The target was the phage head closure protein from Listeria innocua.

Target sequence: MNKRLTFVEVKSSKDTISGQDILQNEDVFSCWYDEKQKYSDELSREVGTVLEYTKVIIIRQNQKFEIDSAWLVKMNSDLYEIEKINPAVDLDGFLLIYCRKKE

Starting nanobody, numbered sequentially along the chain: QVQLQESGGGSVQAGGSLRLSCVASGSILIIYIMDWYRQAPGKQRELVAGIFLGGSTYYGDFVKGRFTISRDNAKNTVYLQMDSLKPEDTAVYYCAALVELLGGPLGYYWGHGTQVTVSS

Co-folded model of the target and the binder:
Amino acid sequence: MNKRLTFVEVKSSKDTISGQDILQNEDVFSCWYDEKQKYSDELSREVGTVLEYTKVIIIRQNQKFEIDSAWLVKMNSDLYEIEKINPAVDLDGFLLIYCRKKE
Amino acid sequence: QVQLQESGGGSVQAGGSLRLSCVASGSILIIYIMDWYRQAPGKQRELVAGIFLGGSTYYGDFVKGRFTISRDNAKNTVYLQMDSLKPEDTAVYYCAALVELLGGPLGYYWGHGTQVTVSS
Repeated sequence: MNKRLTFVEVKSSKDTISGQDILQNEDVFSCWYDEKQKYSDELSREVGTVLEYTKVIIIRQNQKFEIDSAWLVKMNSDLYEIEKINPAVDLDGFLLIYCRKKE
Repeated sequence: QVQLQESGGGSVQAGGSLRLSCVASGSILIIYIMDWYRQAPGKQRELVAGIFLGGSTYYGDFVKGRFTISRDNAKNTVYLQMDSLKPEDTAVYYCAALVELLGGPLGYYWGHGTQVTVSS
């Protein structure tokens, strides 16, 4: 059961007393995933690009939710930023999510 | 190039069981997700069950605990154990898989299907 992720939206609101922005993480939905392995050819192509050091996640595309690249991904209590979302194949059904661990 | 071959289909009376198998072969590096779909005449194809490489499973709502998907990664094989079969389960069952080929591209490949017929 370690292969479940949760998409998280960071929402801002105003504190009605201070007027300052309050940031809150709100879970959007969860789904199962696999981690795609990167092999030597892929790693070599990614050196020096924004995709270097990213983790690649495969999910089944959820027809009820479009994935927003501004969301975070929570896996095993760690948060990740989304760098890129690609269809895994020409057909709708699976997505590759390139993500980087948030500090 | 990947070939998926289903087996185990046939006719059974309502309340019976069948076990489907699907073997993937070809220039496979890794199979990530393996799926079973079904299609009855005049209906759209629907996902029955899926299983991730890590072992997590998904089932269509109509399954209601009656079917179990499993996989044997050493044999590149996915199974669908179908229990408590109903006439509504009559369909052609298709295996599909998300496969990374040797040399890199991901693809989603389909088998030819196996007929399952459940009679009253």

Every structure and every effect on binding was predicted by computer rather than measured.

## Trial 1: Positions 53 and 106

Changing the binder's L to A at position 53 and L to H at position 106 was predicted to be harmful. In CDR2, A53 kept the backbone hydrogen bond to target D34. In CDR3, L106 had rested against target A88, V89 and L96, whereas H106 touched only A88, hydrogen bonding to its backbone. The lost hydrophobic packing was a likely cost, although the mutations were not separated. The starting sequence remained the working design.

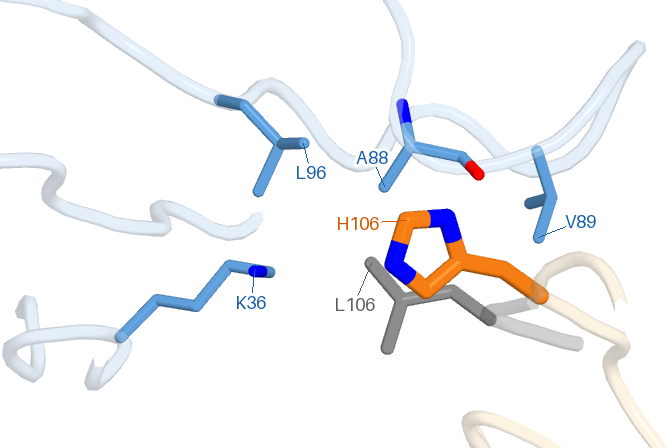
L to H at position 106 beside target A88, V89 and L96, with the old side chain gray, the new one orange and target residues blue. Here and below, any dashes link polar atoms that lie close in one sampled model; the text goes by what most predictions agree on, which may be fewer bonds.

## Trial 2: Positions 30 and 56

Together, I to L at position 30 and S to T at position 56 were predicted to be harmful. The binder's I30, in CDR1, had grazed target Q37 and Y39, while L30 made no lasting contact. T56 lay against target W32 as the serine had. These small differences did not explain the outcome, and neither mutation was kept.

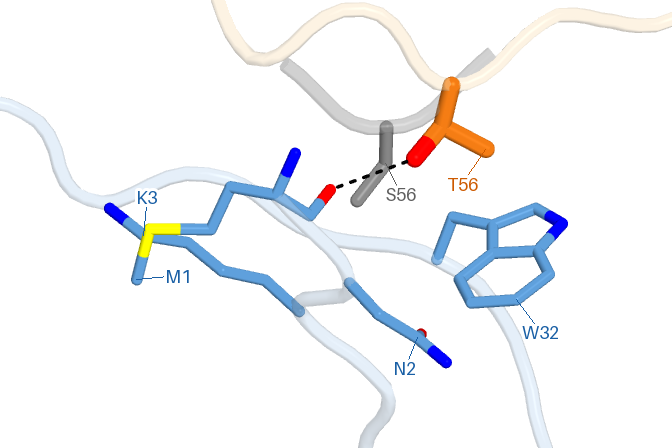
S to T at position 56, with target N2, K3 and W32.

## Trial 3: Positions 35, 52 and 54

The combination of D to W at position 35, F to H at position 52 and G to D at position 54 was predicted to be very harmful. The binder's D35 had formed a salt bridge with target R60, F52 had covered target W32, Y33 and D34, and the G54 backbone had hydrogen bonded to target D34. The variant could not be placed reliably on the target and was discarded. Losing the charge pair, making the ring more polar and bringing an acid near target D34 could each have contributed.

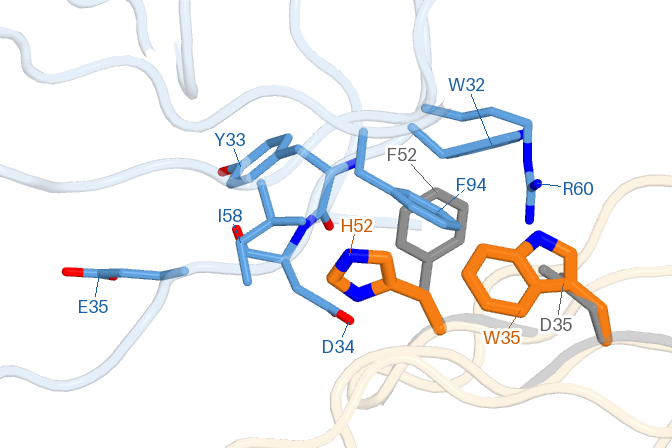
F to H at position 52 and D to W at position 35, overlaid on the earlier pose beside target W32, D34 and R60.

## Trial 4: Positions 56 and 57

Mutating S to G at position 56 and T to A at position 57 was predicted to be helpful. S56 had packed against target W32, which T57 only brushed. Afterward, the G56 backbone hydrogen bonded to target N2 and the A57 backbone to target W32. The binder also gained hydrogen bonds from G54 to target N2 and from Y37 to target R60. Smaller side chains may have let the CDR2 main chain approach more closely. Both mutations entered the working design.

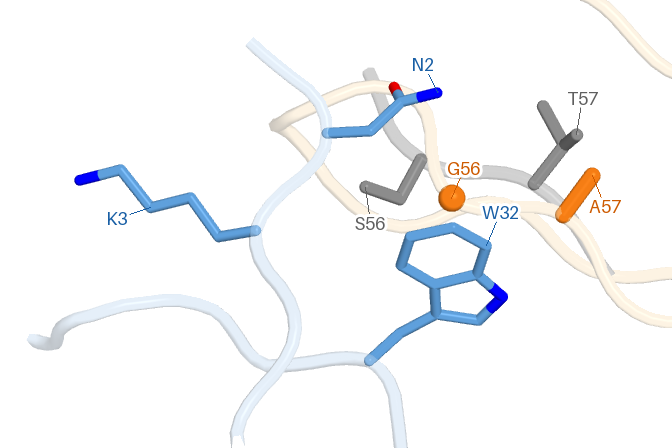
S to G at position 56 and T to A at position 57, near target N2, K3 and W32.

## Trial 5: Positions 33 and 56

A variant with I to V at position 33 and G to S at position 56 was predicted to be harmful. V33 preserved the packing against target F94. The restored serine, however, lost glycine's backbone hydrogen bond to target N2, and the neighboring bond from binder G54 vanished too. This suggested that the loop benefited from glycine, which can adopt backbone angles that strain other residues. The working design was unchanged.

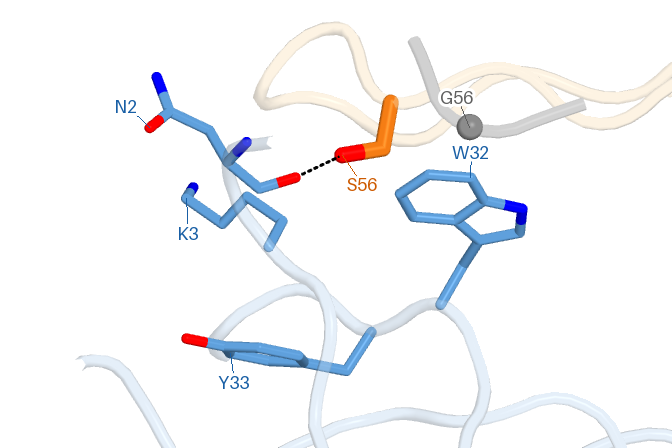
G to S at position 56, with target N2, K3, W32 and Y33.

## Trial 6: Positions 35 and 52

Pairing D to Y at position 35 with F to V at position 52 was predicted to be severely harmful. Tyrosine lacked the charge that had matched target R60, and valine was probably too small to replace a ring spanning target W32, Y33, D34, I59 and R60. No dependable model of the complex emerged to support either explanation, and the pair was dropped.

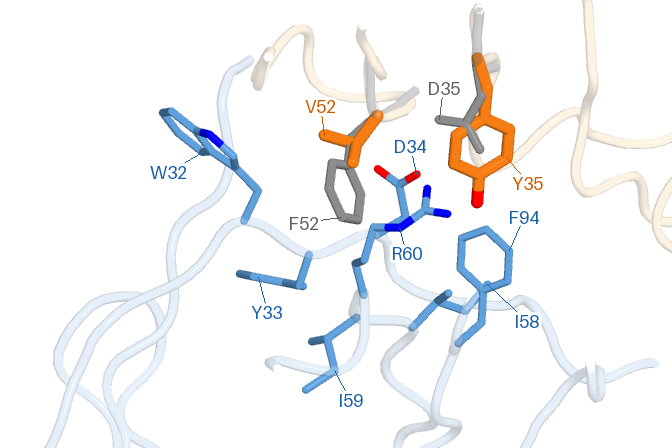
F to V at position 52 and D to Y at position 35, superimposed on the earlier pose near target W32, Y33 and R60.

## Trial 7: Positions 29 and 100

The mutations L to S at position 29 and E to Q at position 100 were predicted to be helpful. S29 gave up leucine's contact with target Y39. In CDR3, E100 had formed a salt bridge with target K36 but also sat near the negatively charged target E42. Neutral Q100 instead hydrogen bonded to the backbone of target Q37, against which binder I30 now packed. Relief of repulsion, together with the new contacts, may have outweighed the losses. The working design took on both mutations.

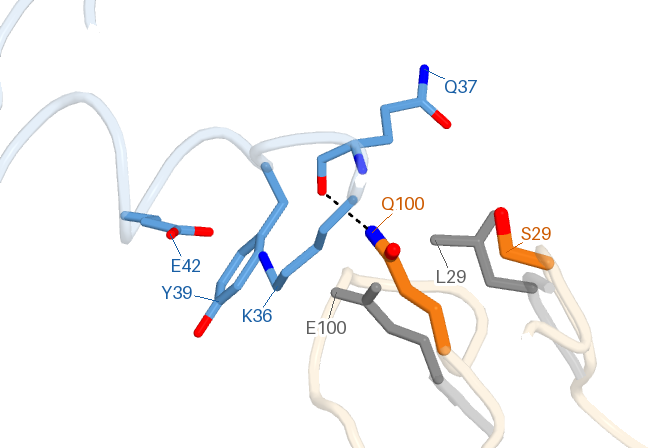
E to Q at position 100 and L to S at position 29, with target K36, Q37, Y39 and E42.

## Trial 8: Positions 53, 57 and 107

Introducing L to K at position 53, A to Y at position 57 and G to K at position 107 was predicted to be harmless. K53 formed a salt bridge with target D34 in place of a backbone hydrogen bond, Y57 kept the backbone bond to target W32, and K107 skimmed target L91. Binder Y37 lost its bond to target R60 and F52 its contact with target I59, perhaps offsetting the new charge pair. With no net gain, the mutations were left out.

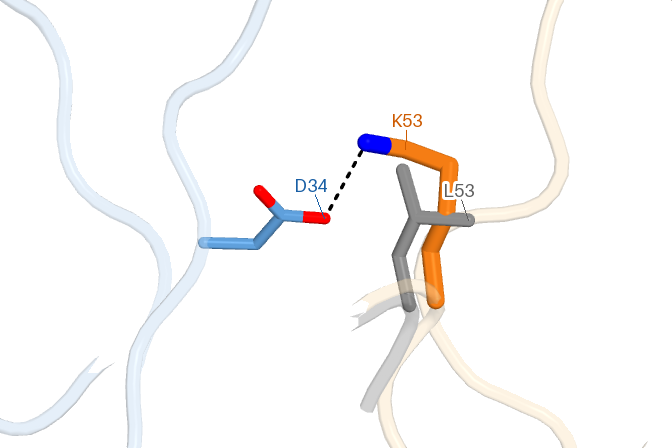
L to K at position 53, beside target D34.

## Trial 9: Positions 52 and 54

Taken together, F to E at position 52 and G to R at position 54 were predicted to be very harmful. E52 still touched target W32 and D34, but lost target Y33 and I59 and set its negative charge beside that of D34. R54 leaned on target K3, where glycine had made only glancing contacts nearby. Exchanging a broad aromatic surface for a repelled acid was the likelier problem. Neither mutation was retained.

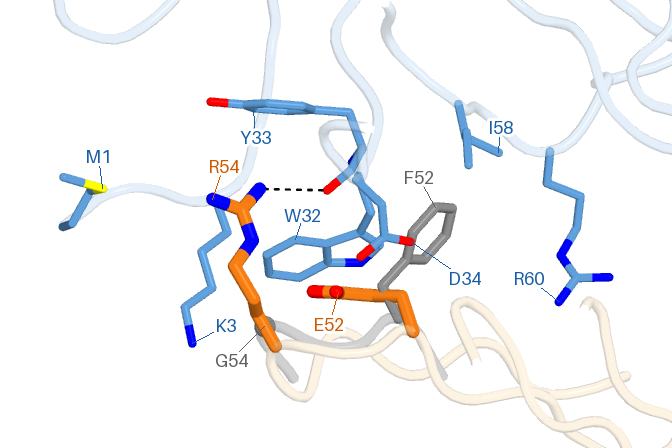
F to E at position 52 and G to R at position 54, among target K3, W32, Y33 and D34.

## Trial 10: Positions 33 and 99

Changing I to V at position 33 and V to I at position 99 was predicted to be harmless. V33 met target F94 as isoleucine had, and position 99 had no persistent target contact with either side chain. The working design stayed the same, but the result pointed further toward serine 56 as the liability in trial 5.

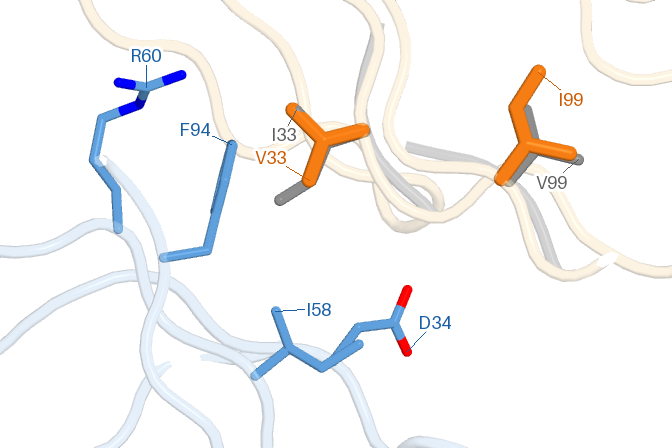
I to V at position 33 and V to I at position 99, with target I58, R60 and F94.

## Trial 11: Positions 53, 54 and 55

The adjacent mutations L to V at position 53, G to A at position 54 and G to I at position 55 were predicted to be harmful. V53 lost the backbone hydrogen bond to target D34, and A54 had no stable partner, although I55 gained packing against target W32. Replacing two glycines and adding beta-branched residues may have constrained CDR2 unfavorably. The variant was set aside.

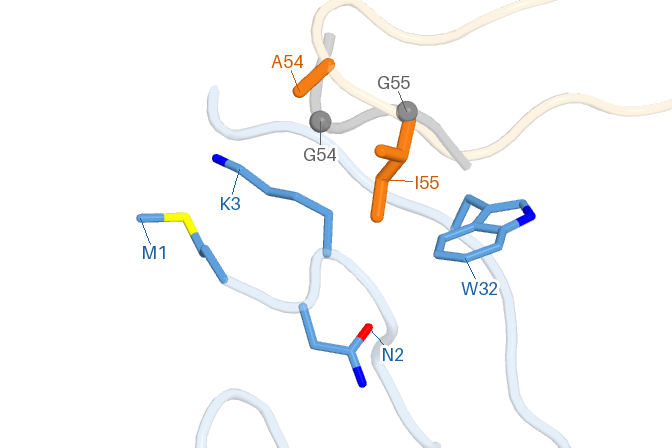
G to I at position 55 and G to A at position 54, near target N2, K3 and W32.

## Trial 12: Positions 33, 53 and 58

Combining I to V at position 33, L to R at position 53 and Y to H at position 58 was predicted to be helpful. V33 stayed against target F94, and R53 replaced a backbone hydrogen bond to target D34 with a salt bridge. H58 still packed against target R60 but lacked tyrosine's hydrogen bond to it. Arginine's guanidinium group pairs well with a carboxylate, yet lysine had also bridged to target D34 in trial 8 without net benefit, so no single mutation could take the credit. All three joined the working design.

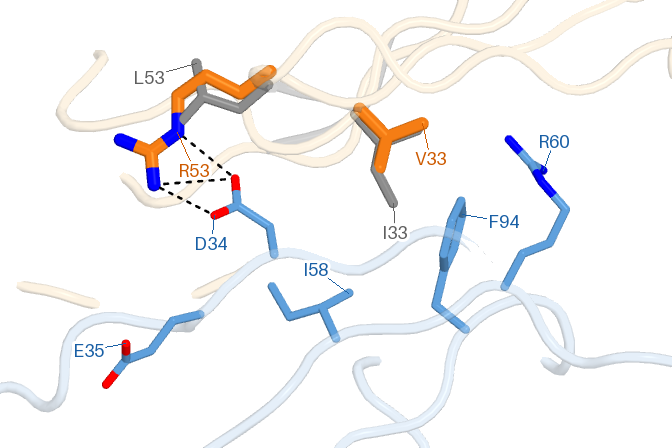
I to V at position 33 and L to R at position 53, with target D34, E35 and F94.

## Trial 13: Positions 32, 35 and 52

A variant carrying Y to F at position 32, D to N at position 35 and F to M at position 52 was predicted to be strongly harmful. F32 still packed against target D34, K36 and I58 but, lacking a hydroxyl, lost the hydrogen bond to the target Q37 backbone. N35 reduced the salt bridge with target R60 to a hydrogen bond. M52 held target W32 and Y33 but no longer reached D34, I58 or I59. Each seemingly conservative mutation thus removed a specific interaction, and none was kept.

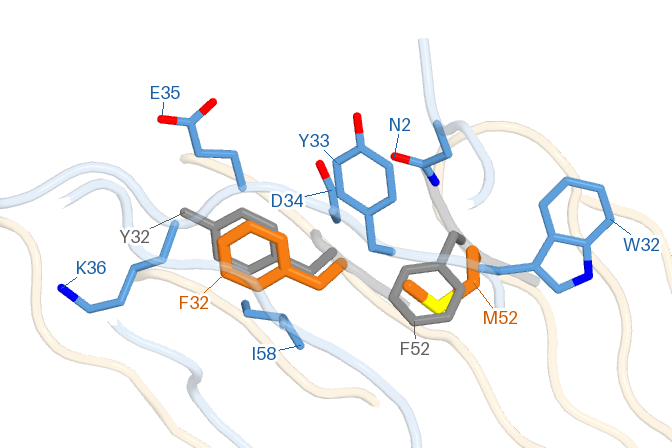
F to M at position 52 and Y to F at position 32, beside target W32, Y33, D34, K36 and I58.

## Trial 14: Positions 35 and 52

Mutating D to S at position 35 and F to I at position 52 was predicted to be very harmful. The variant's placement was too uncertain for its contacts to be read. Serine could not supply a charge for target R60, and isoleucine, though hydrophobic, presumably fitted less well than a flat ring against target W32 and Y33. The working design kept D35 and F52.

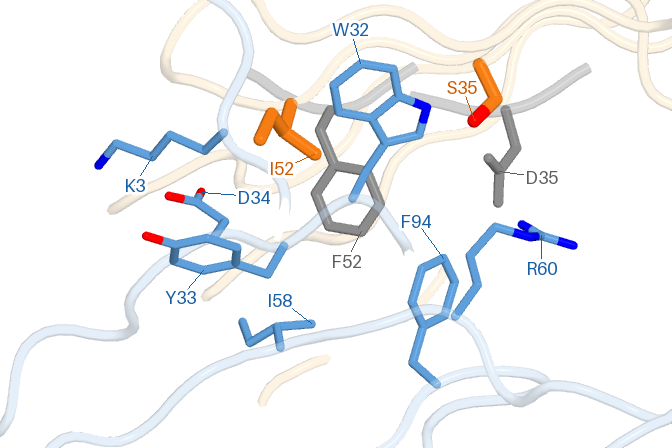
F to I at position 52 and D to S at position 35, laid over the earlier pose with target W32, Y33 and R60.

## Trial 15: Positions 32, 52 and 104

In combination, Y to I at position 32, F to Y at position 52 and G to W at position 104 were predicted to be severely harmful. I32 lost contact with target K36 and the hydrogen bond to target Q37. Y52 gained a hydrogen bond to the backbone of target R60 but left target I58 and I59, while W104, like glycine, hardly reached target Y39. The damage probably arose at position 32, position 52 or both, and the variant was discarded.

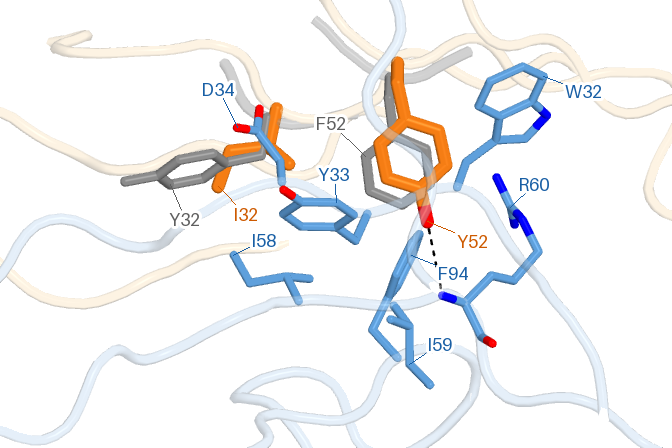
F to Y at position 52 and Y to I at position 32, among target W32, D34, I58, I59 and R60.

## Trial 16: Positions 54 and 57

The pair G to F at position 54 and A to Y at position 57 was predicted to be harmless. Where glycine had brushed target M1 and N2, F54 lay against target K3 and D34. Y57 preserved the hydrogen bond to target W32, which used the binder's backbone and so could plausibly survive a change of side chain. The added bulk brought no clear advantage and was not adopted.

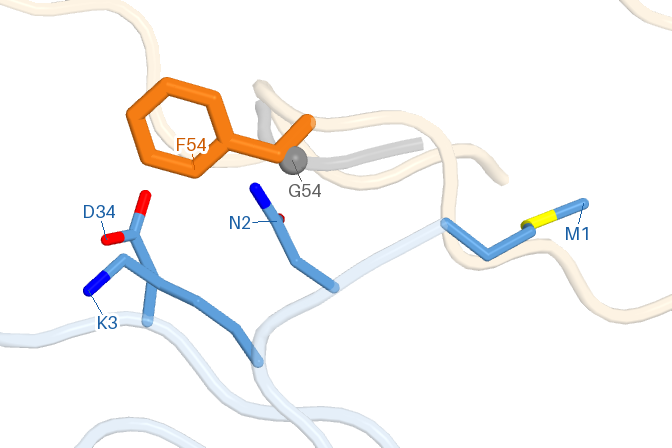
G to F at position 54, with target M1, N2, K3 and D34.

## Trial 17: Positions 50 and 57

Changing G to F at position 50 and A to K at position 57 was predicted to be harmless. K57 kept the backbone bond to target W32. F50 packed against target W32 and R60, where glycine had only grazed R60, but binder L47 lost target R60 and F52 lost target I58 and I59. New packing seemed merely to replace old, and the working design stood.

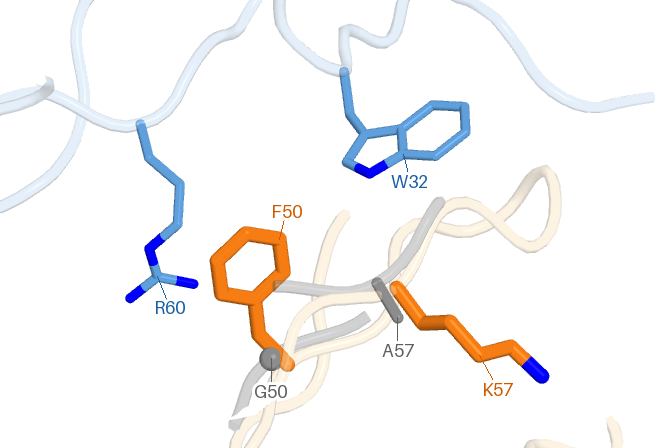
G to F at position 50 and A to K at position 57, beside target W32 and R60.

## The resulting design

The best design was that of trial 12, predicted to be far better than the start and modelled with a confident interface. It carried G56 and A57 from trial 4, S29 and Q100 from trial 7, and V33, R53 and H58 from trial 12.

Final sequence: QVQLQESGGGSVQAGGSLRLSCVASGSISIIYVMDWYRQAPGKQRELVAGIFRGGGAHYGDFVKGRFTISRDNAKNTVYLQMDSLKPEDTAVYYCAALVQLLGGPLGYYWGHGTQVTVSS

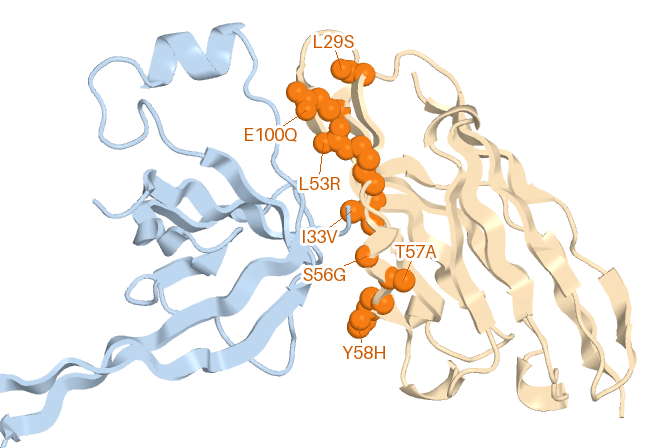
The whole final complex, with the target pale blue, the binder pale orange and side chains that differ from the start as orange spheres.

The predictions favored a binder with phenylalanine at position 52, spread over target W32, Y33, D34, I58 and I59, aspartate at 35 facing target R60, and tyrosine at 32 providing both packing and a hydrogen bond. Every large setback involved replacing F52, though always alongside other mutations. Around this center, hydrophobic side chains at binder positions 33, 98 and 108 covered target F94, and leucine at 106 met target L96.

The favored designs also had glycine at 56, arginine at 53 opposite target D34, and neutral glutamine at 100, while position 57 accepted varied side chains. The predictions argued against removing the charge at 35, placing acids near target D34 or E42, substituting positions 53 to 55 together with aliphatic residues, and giving up F52 or Y32, even for close chemical relatives.